# Shaping a nanobody against flagellar FliJ

The surface this nanobody covers is a helical face of the flagellar protein FliJ from Hirschia, where aliphatic side chains and a tyrosine lie among polar and charged residues. All structures and binding effects described here are computed, not measured.

Target sequence: MKSLPTLIKLAQRNIDMIAVEIAKSQAHIEELRMKKASGQAKMDVEQAMAEDELDLNMLGSMPAYIARQKWENERIEAKIAEIEQSISHVRERLILAYQEKSKLENLEAKYDFRAKQDLNTKEQAQLDEAALTRRA

Starting nanobody: QVQLAETGGGLVQPGGARTLSCAASESVSSLLLMGWYRQAPGKPRELVAEILRGGVIFYGDSLKGRFTISRDNAANTVNLQMNNLAPEDTALYYCNAQSLSDSDLGDYWGQGTQVTVSS

Numbering runs sequentially along each chain, without an antibody scheme. At the start, the binder's CDR2 loop covers target A19, I22, I87 and L94, CDR1 meets target Y98, and CDR3 reaches target Q99, S102 and N106. Each mutant is made from, and compared with, the working design, meaning the best so far.

1. Q: E50R + L100A would impair predicted recognition of the target. True? A: True, severely, so both replacements are dropped. Binder E50 in CDR2 forms a salt bridge with target R91, and binder L100 in CDR3 rests against target Q99 and S102. The mutant cannot be placed reliably. Facing positive charges and lost packing are both plausible causes.

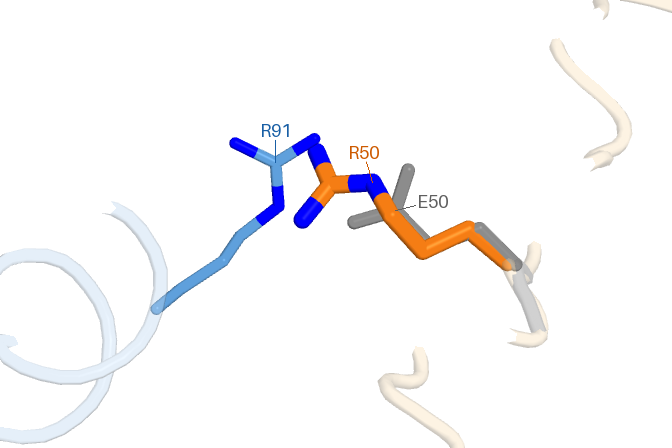
E50R overlaid on the earlier pose near target R91, with the old side chain gray, the new one orange and target residues blue. Throughout, dashed lines are the polar contacts of just the one model drawn; some don't hold up in repeat predictions, and the text doesn't count them.

2. Q: Does L52I improve predicted binding? A: Yes, it goes up, and this mutant becomes the working design. Leucine at this CDR2 position touches target L94; isoleucine touches both L94 and Y98. Branching closer to the backbone seems to fit this hydrophobic patch better.

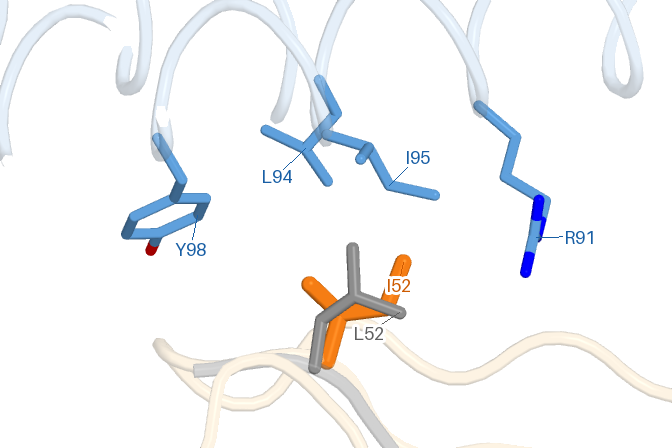
L52I with target R91, L94, I95 and Y98.

3. Q: Is F58N expected to strengthen, weaken or preserve binding? A: It weakens it greatly, by this estimate, so F58 stays. This CDR2 ring lies against target I22, I87 and R91, and with asparagine no dependable pose emerges. A small polar amide probably cannot replace so broad a nonpolar surface.

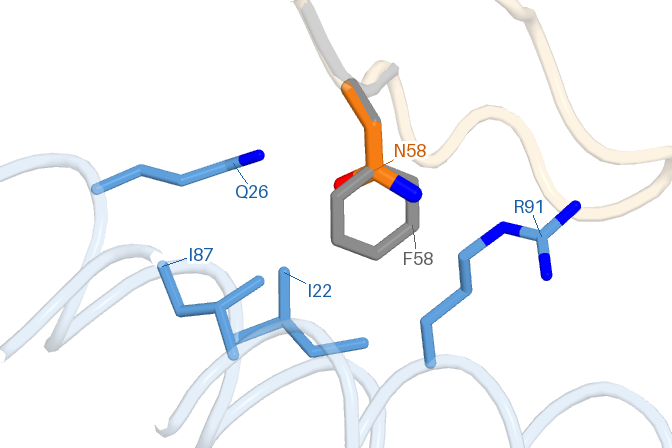
F58N overlaid on the earlier pose, with target I22, Q26, I87 and R91.

4. Q: Is the S103G mutant predicted to bind worse? A: No, better, and the replacement is kept. Serine here in CDR3 has no consistent partner, whereas the glycine backbone hydrogen-bonds to target Q99 and S102. Binder D102 gains a backbone hydrogen bond to target S102, and binder V56 and L100 regain contact with target A19 and Q99, respectively. Glycine's flexibility may let the loop settle against the helix.

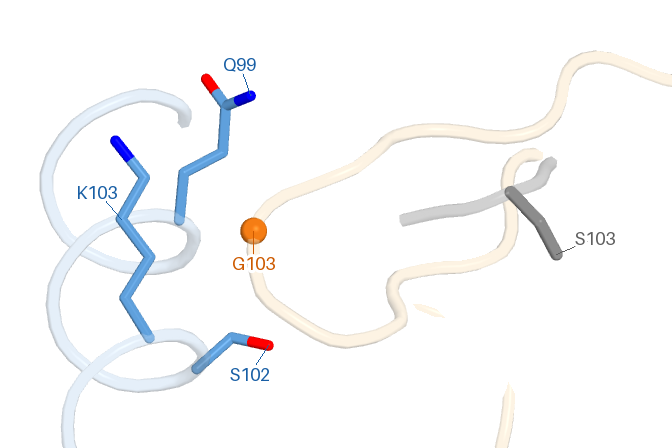
S103G with target Q99, S102 and K103, the old binder overlaid on the new pose.

5. Q: L32R + L100F would impair modelled recognition. True? A: True, by a wide margin, and neither is kept. Binder L32 in CDR1 contacts target I95 and Y98, while binder L100 contacts target Y98, Q99 and S102. The mutant has no trustworthy placement. Either a charge on a nonpolar patch or an ill-fitting ring could be responsible.

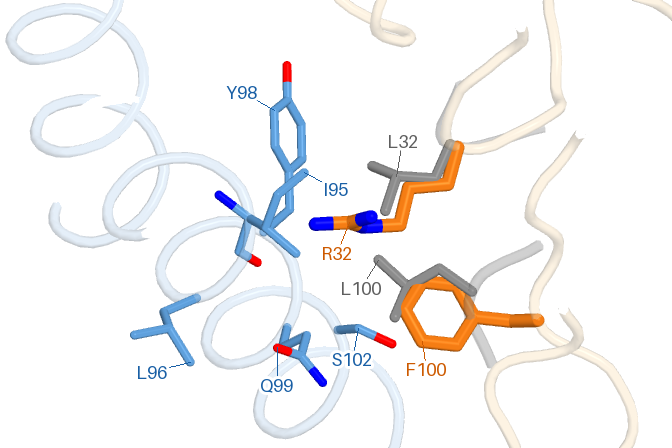
L32R + L100F overlaid on the earlier pose, with target I95, Y98, Q99 and S102.

6. Q: Does L33P make the nanobody bind better in the model? A: No, it is predicted to bind far worse, so L33 remains. This CDR1 leucine only grazes target R91 and I95, so lost contacts hardly explain why the mutant's pose becomes uncertain. Proline restricts the backbone and lacks an amide hydrogen, which may distort the loop.

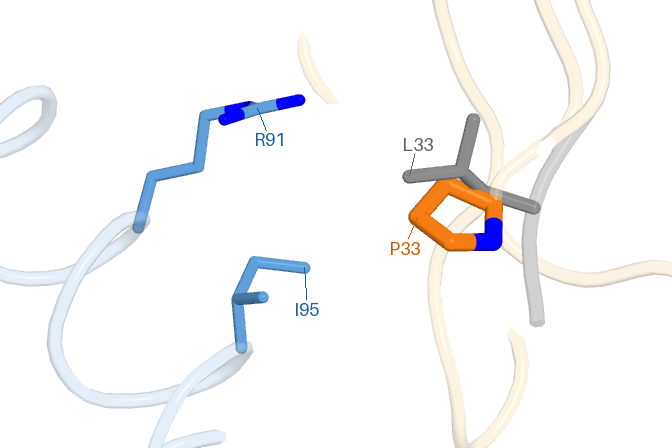
L33P overlaid on the earlier pose, with target R91 and I95.

7. Q: What is the best estimate for G54V + L105I: stronger, weaker or unchanged binding? A: Stronger, by this prediction, and both join the working design. In CDR2, G54 merely brushes target Y98; valine nestles against target I15, A19 and Y98 and makes a backbone hydrogen bond to Y98. Binder R53 loses its own backbone bond to that tyrosine, and binder V56 leaves target L94. In CDR3, position 105 touches target Q99 before and after. The valine's new packing is suggestive, but neither replacement is tested alone.

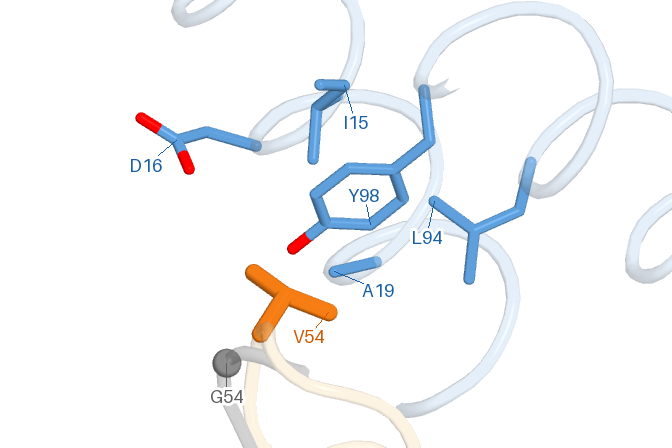
G54V with target I15, A19, L94 and Y98.

8. Q: Is the I52V + D102E mutant expected to bind worse? A: Yes, much worse, and it is set aside. Valine still touches target L94 and Y98. In CDR3, glutamate stays against target N106 but trades aspartate's hydrogen bond there for a backbone bond to target S102. Looser packing or an overlong acid may matter, though these modest changes do not fully explain the drop.

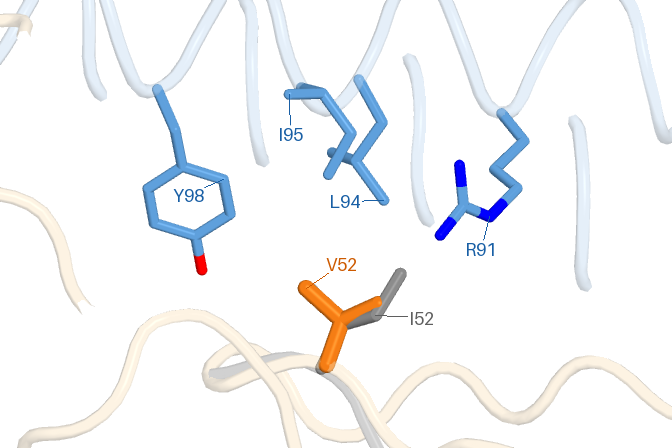
I52V with target R91, L94, I95 and Y98.

9. Q: D102W + G103K would impair computed recognition. True? A: True, heavily, so the working design stands. Tryptophan lies against target N106 and A109, with a backbone hydrogen bond to N106 replacing aspartate's bond. Lysine loses glycine's bonds to target Q99 and S102 and finds no stable partner. The pose shifts, and binder I105 leaves target Q99. The loop may not accommodate this much bulk.

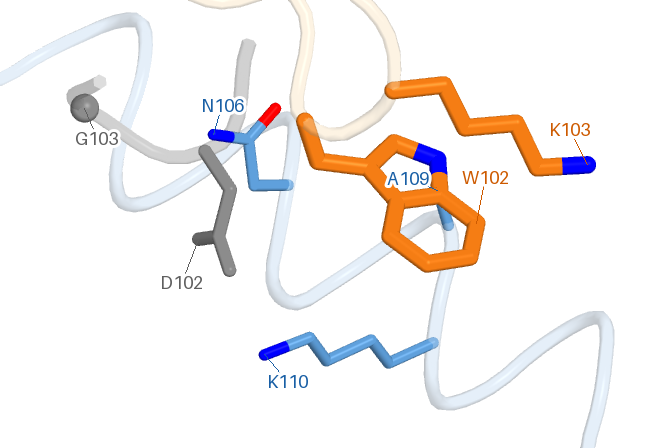
D102W + G103K with target N106, A109 and K110, the old binder overlaid on the new pose.

10. Q: Does R53H + G103L raise predicted binding? A: No, it falls sharply, and both are discarded. Binder R53 in CDR2 leans on target Y98; in the mutant's shifted pose, histidine only skims target E31. Leucine exchanges glycine's hydrogen bonds for a backbone bond to target H28 and packing against target R75, I76 and K79. Binder L32 loses target I95, and binder V54 loses target I15 and A19. The new contacts apparently fail to compensate.

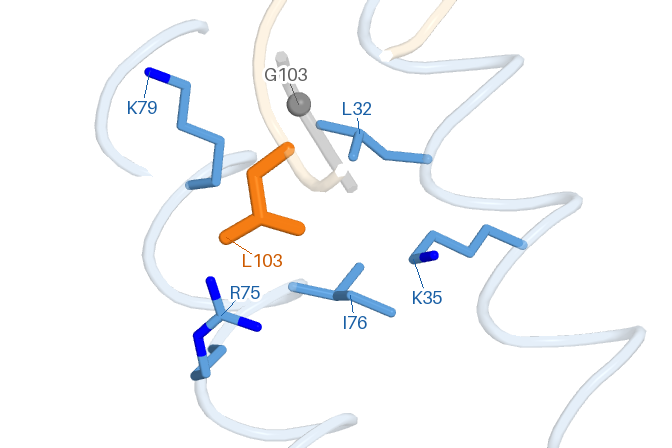
G103L with target R75, I76 and K79, the old binder overlaid on the new pose.

11. Q: Should we expect I105T to strengthen, weaken or preserve binding? A: It weakens it, by this estimate, so I105 stays. Both side chains touch target Q99, but with threonine, binder G103 loses its backbone hydrogen bond to target S102. A larger nonpolar side chain may help position the loop.

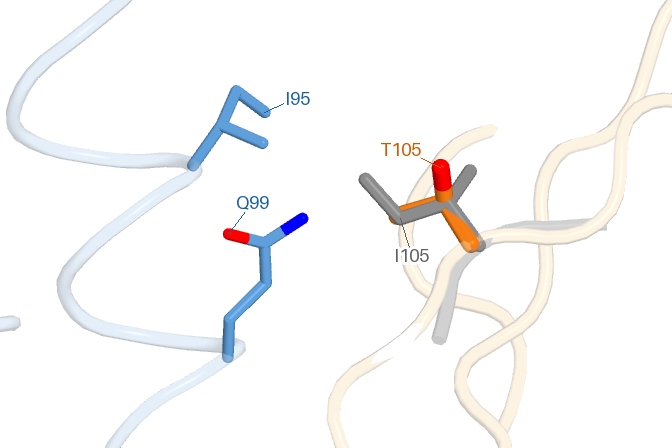
I105T with target I95 and Q99.

12. Q: Will the V54Y + G103L mutant bind worse in the model? A: Yes, far worse, and it is not carried forward. The nanobody sits differently. Tyrosine swaps valine's partners, target I15, A19 and Y98, for target L10, A11, N14 and E100, hydrogen-bonding to the last. Leucine's backbone bonds to target K110 instead of Q99 and S102. Either enlargement could disfavor the earlier pose.

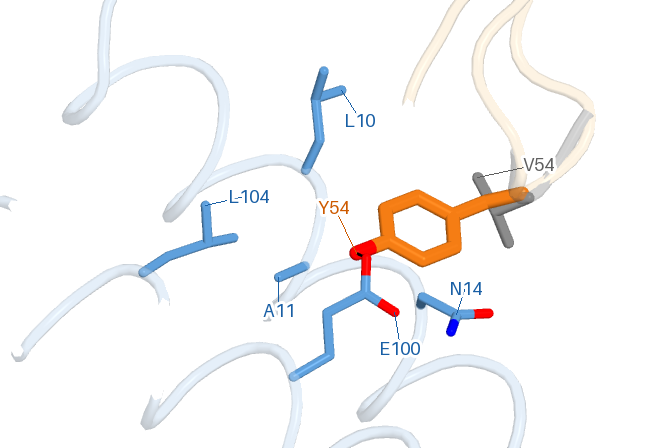
V54Y with target L10, A11, N14 and E100, the old binder overlaid on the new pose.

13. Q: G103N would impair predicted recognition. True? A: True, so glycine is retained. Asparagine touches target K103 but gives up the backbone bonds to target Q99 and S102, and binder D102 loses its packing against target N106. As with serine, a side chain here seems to hinder the backbone's approach.

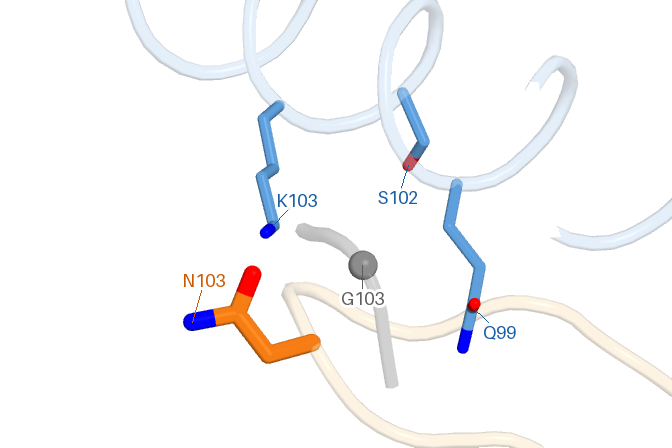
G103N with target Q99, S102 and K103.

14. Q: Does I52N give better computed binding? A: No, much worse, so I52 stays. Isoleucine sits against target L94 and Y98, while the mutant yields no convincing pose. Asparagine is similar in size, which suggests that polarity is the problem: burying an amide without hydrogen-bond partners is costly.

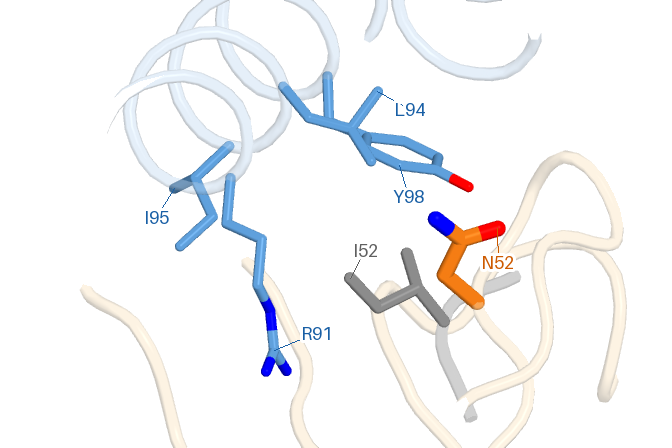
I52N with target R91, L94, I95 and Y98.

15. Q: Is L33I + L100W predicted to strengthen, weaken or preserve binding? A: It weakens it greatly, by this estimate, and neither is adopted. Isoleucine turns a glancing contact with target I95 into packing. Tryptophan touches target I95 and Q99, abandoning leucine's contacts with target Y98 and S102. Binder D102 gains contacts with target S102 and K103 and trades packing for a backbone bond at target N106, while binder G103 loses both hydrogen bonds. The large ring may displace CDR3, although its effect is not isolated.

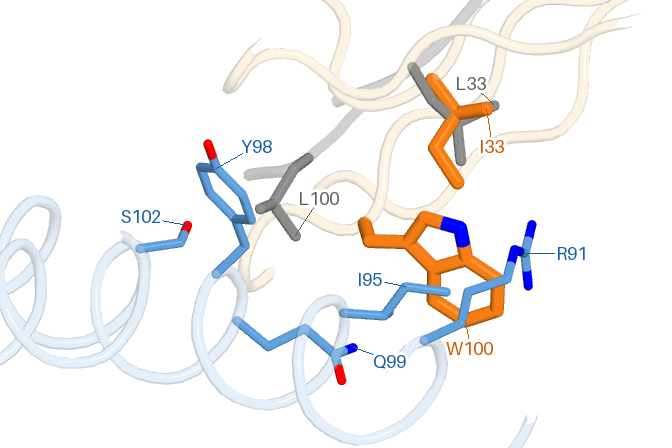
L33I + L100W with target R91, I95, Y98, Q99 and S102.

The best design overall is mutant 7, carrying L52I + G54V + S103G + L105I. It is predicted to bind far better than the starting nanobody, with a confidently modelled interface.

Final sequence: QVQLAETGGGLVQPGGARTLSCAASESVSSLLLMGWYRQAPGKPRELVAEIIRVGVIFYGDSLKGRFTISRDNAANTVNLQMNNLAPEDTALYYCNAQSLSDGDIGDYWGQGTQVTVSS

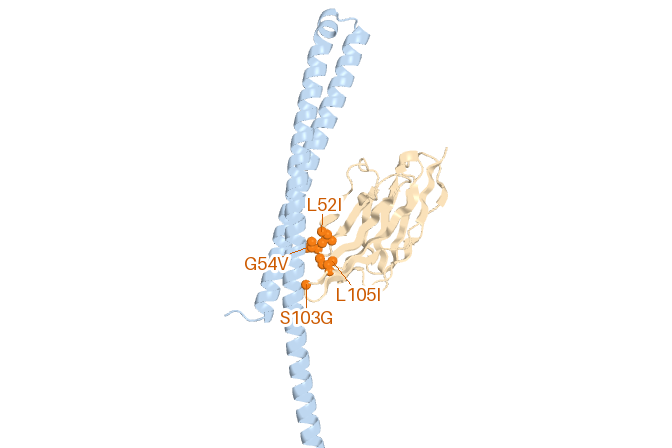
The final complex, with the target pale blue, the binder pale orange and side chains that differ from the start as orange spheres.

Against this target, the predictions favor compact hydrophobic side chains around target Y98: binder L32, I52, V54 and L100. Nearby, they favor aromatic binder F58 over target I22, I87 and R91, and retain acidic binder E50 opposite that arginine. In CDR3, they favor glycine at 103 for backbone hydrogen bonds, flanked by nonpolar I105 and by D102, which bonds to target N106.

The single replacements argue against small polar residues at binder positions 52, 58 and 105, proline at 33, and a side chain at 103. Positive charge at 32 or 50 and large rings at 54, 100 or 102 also look unfavorable, though that evidence comes only from paired replacements.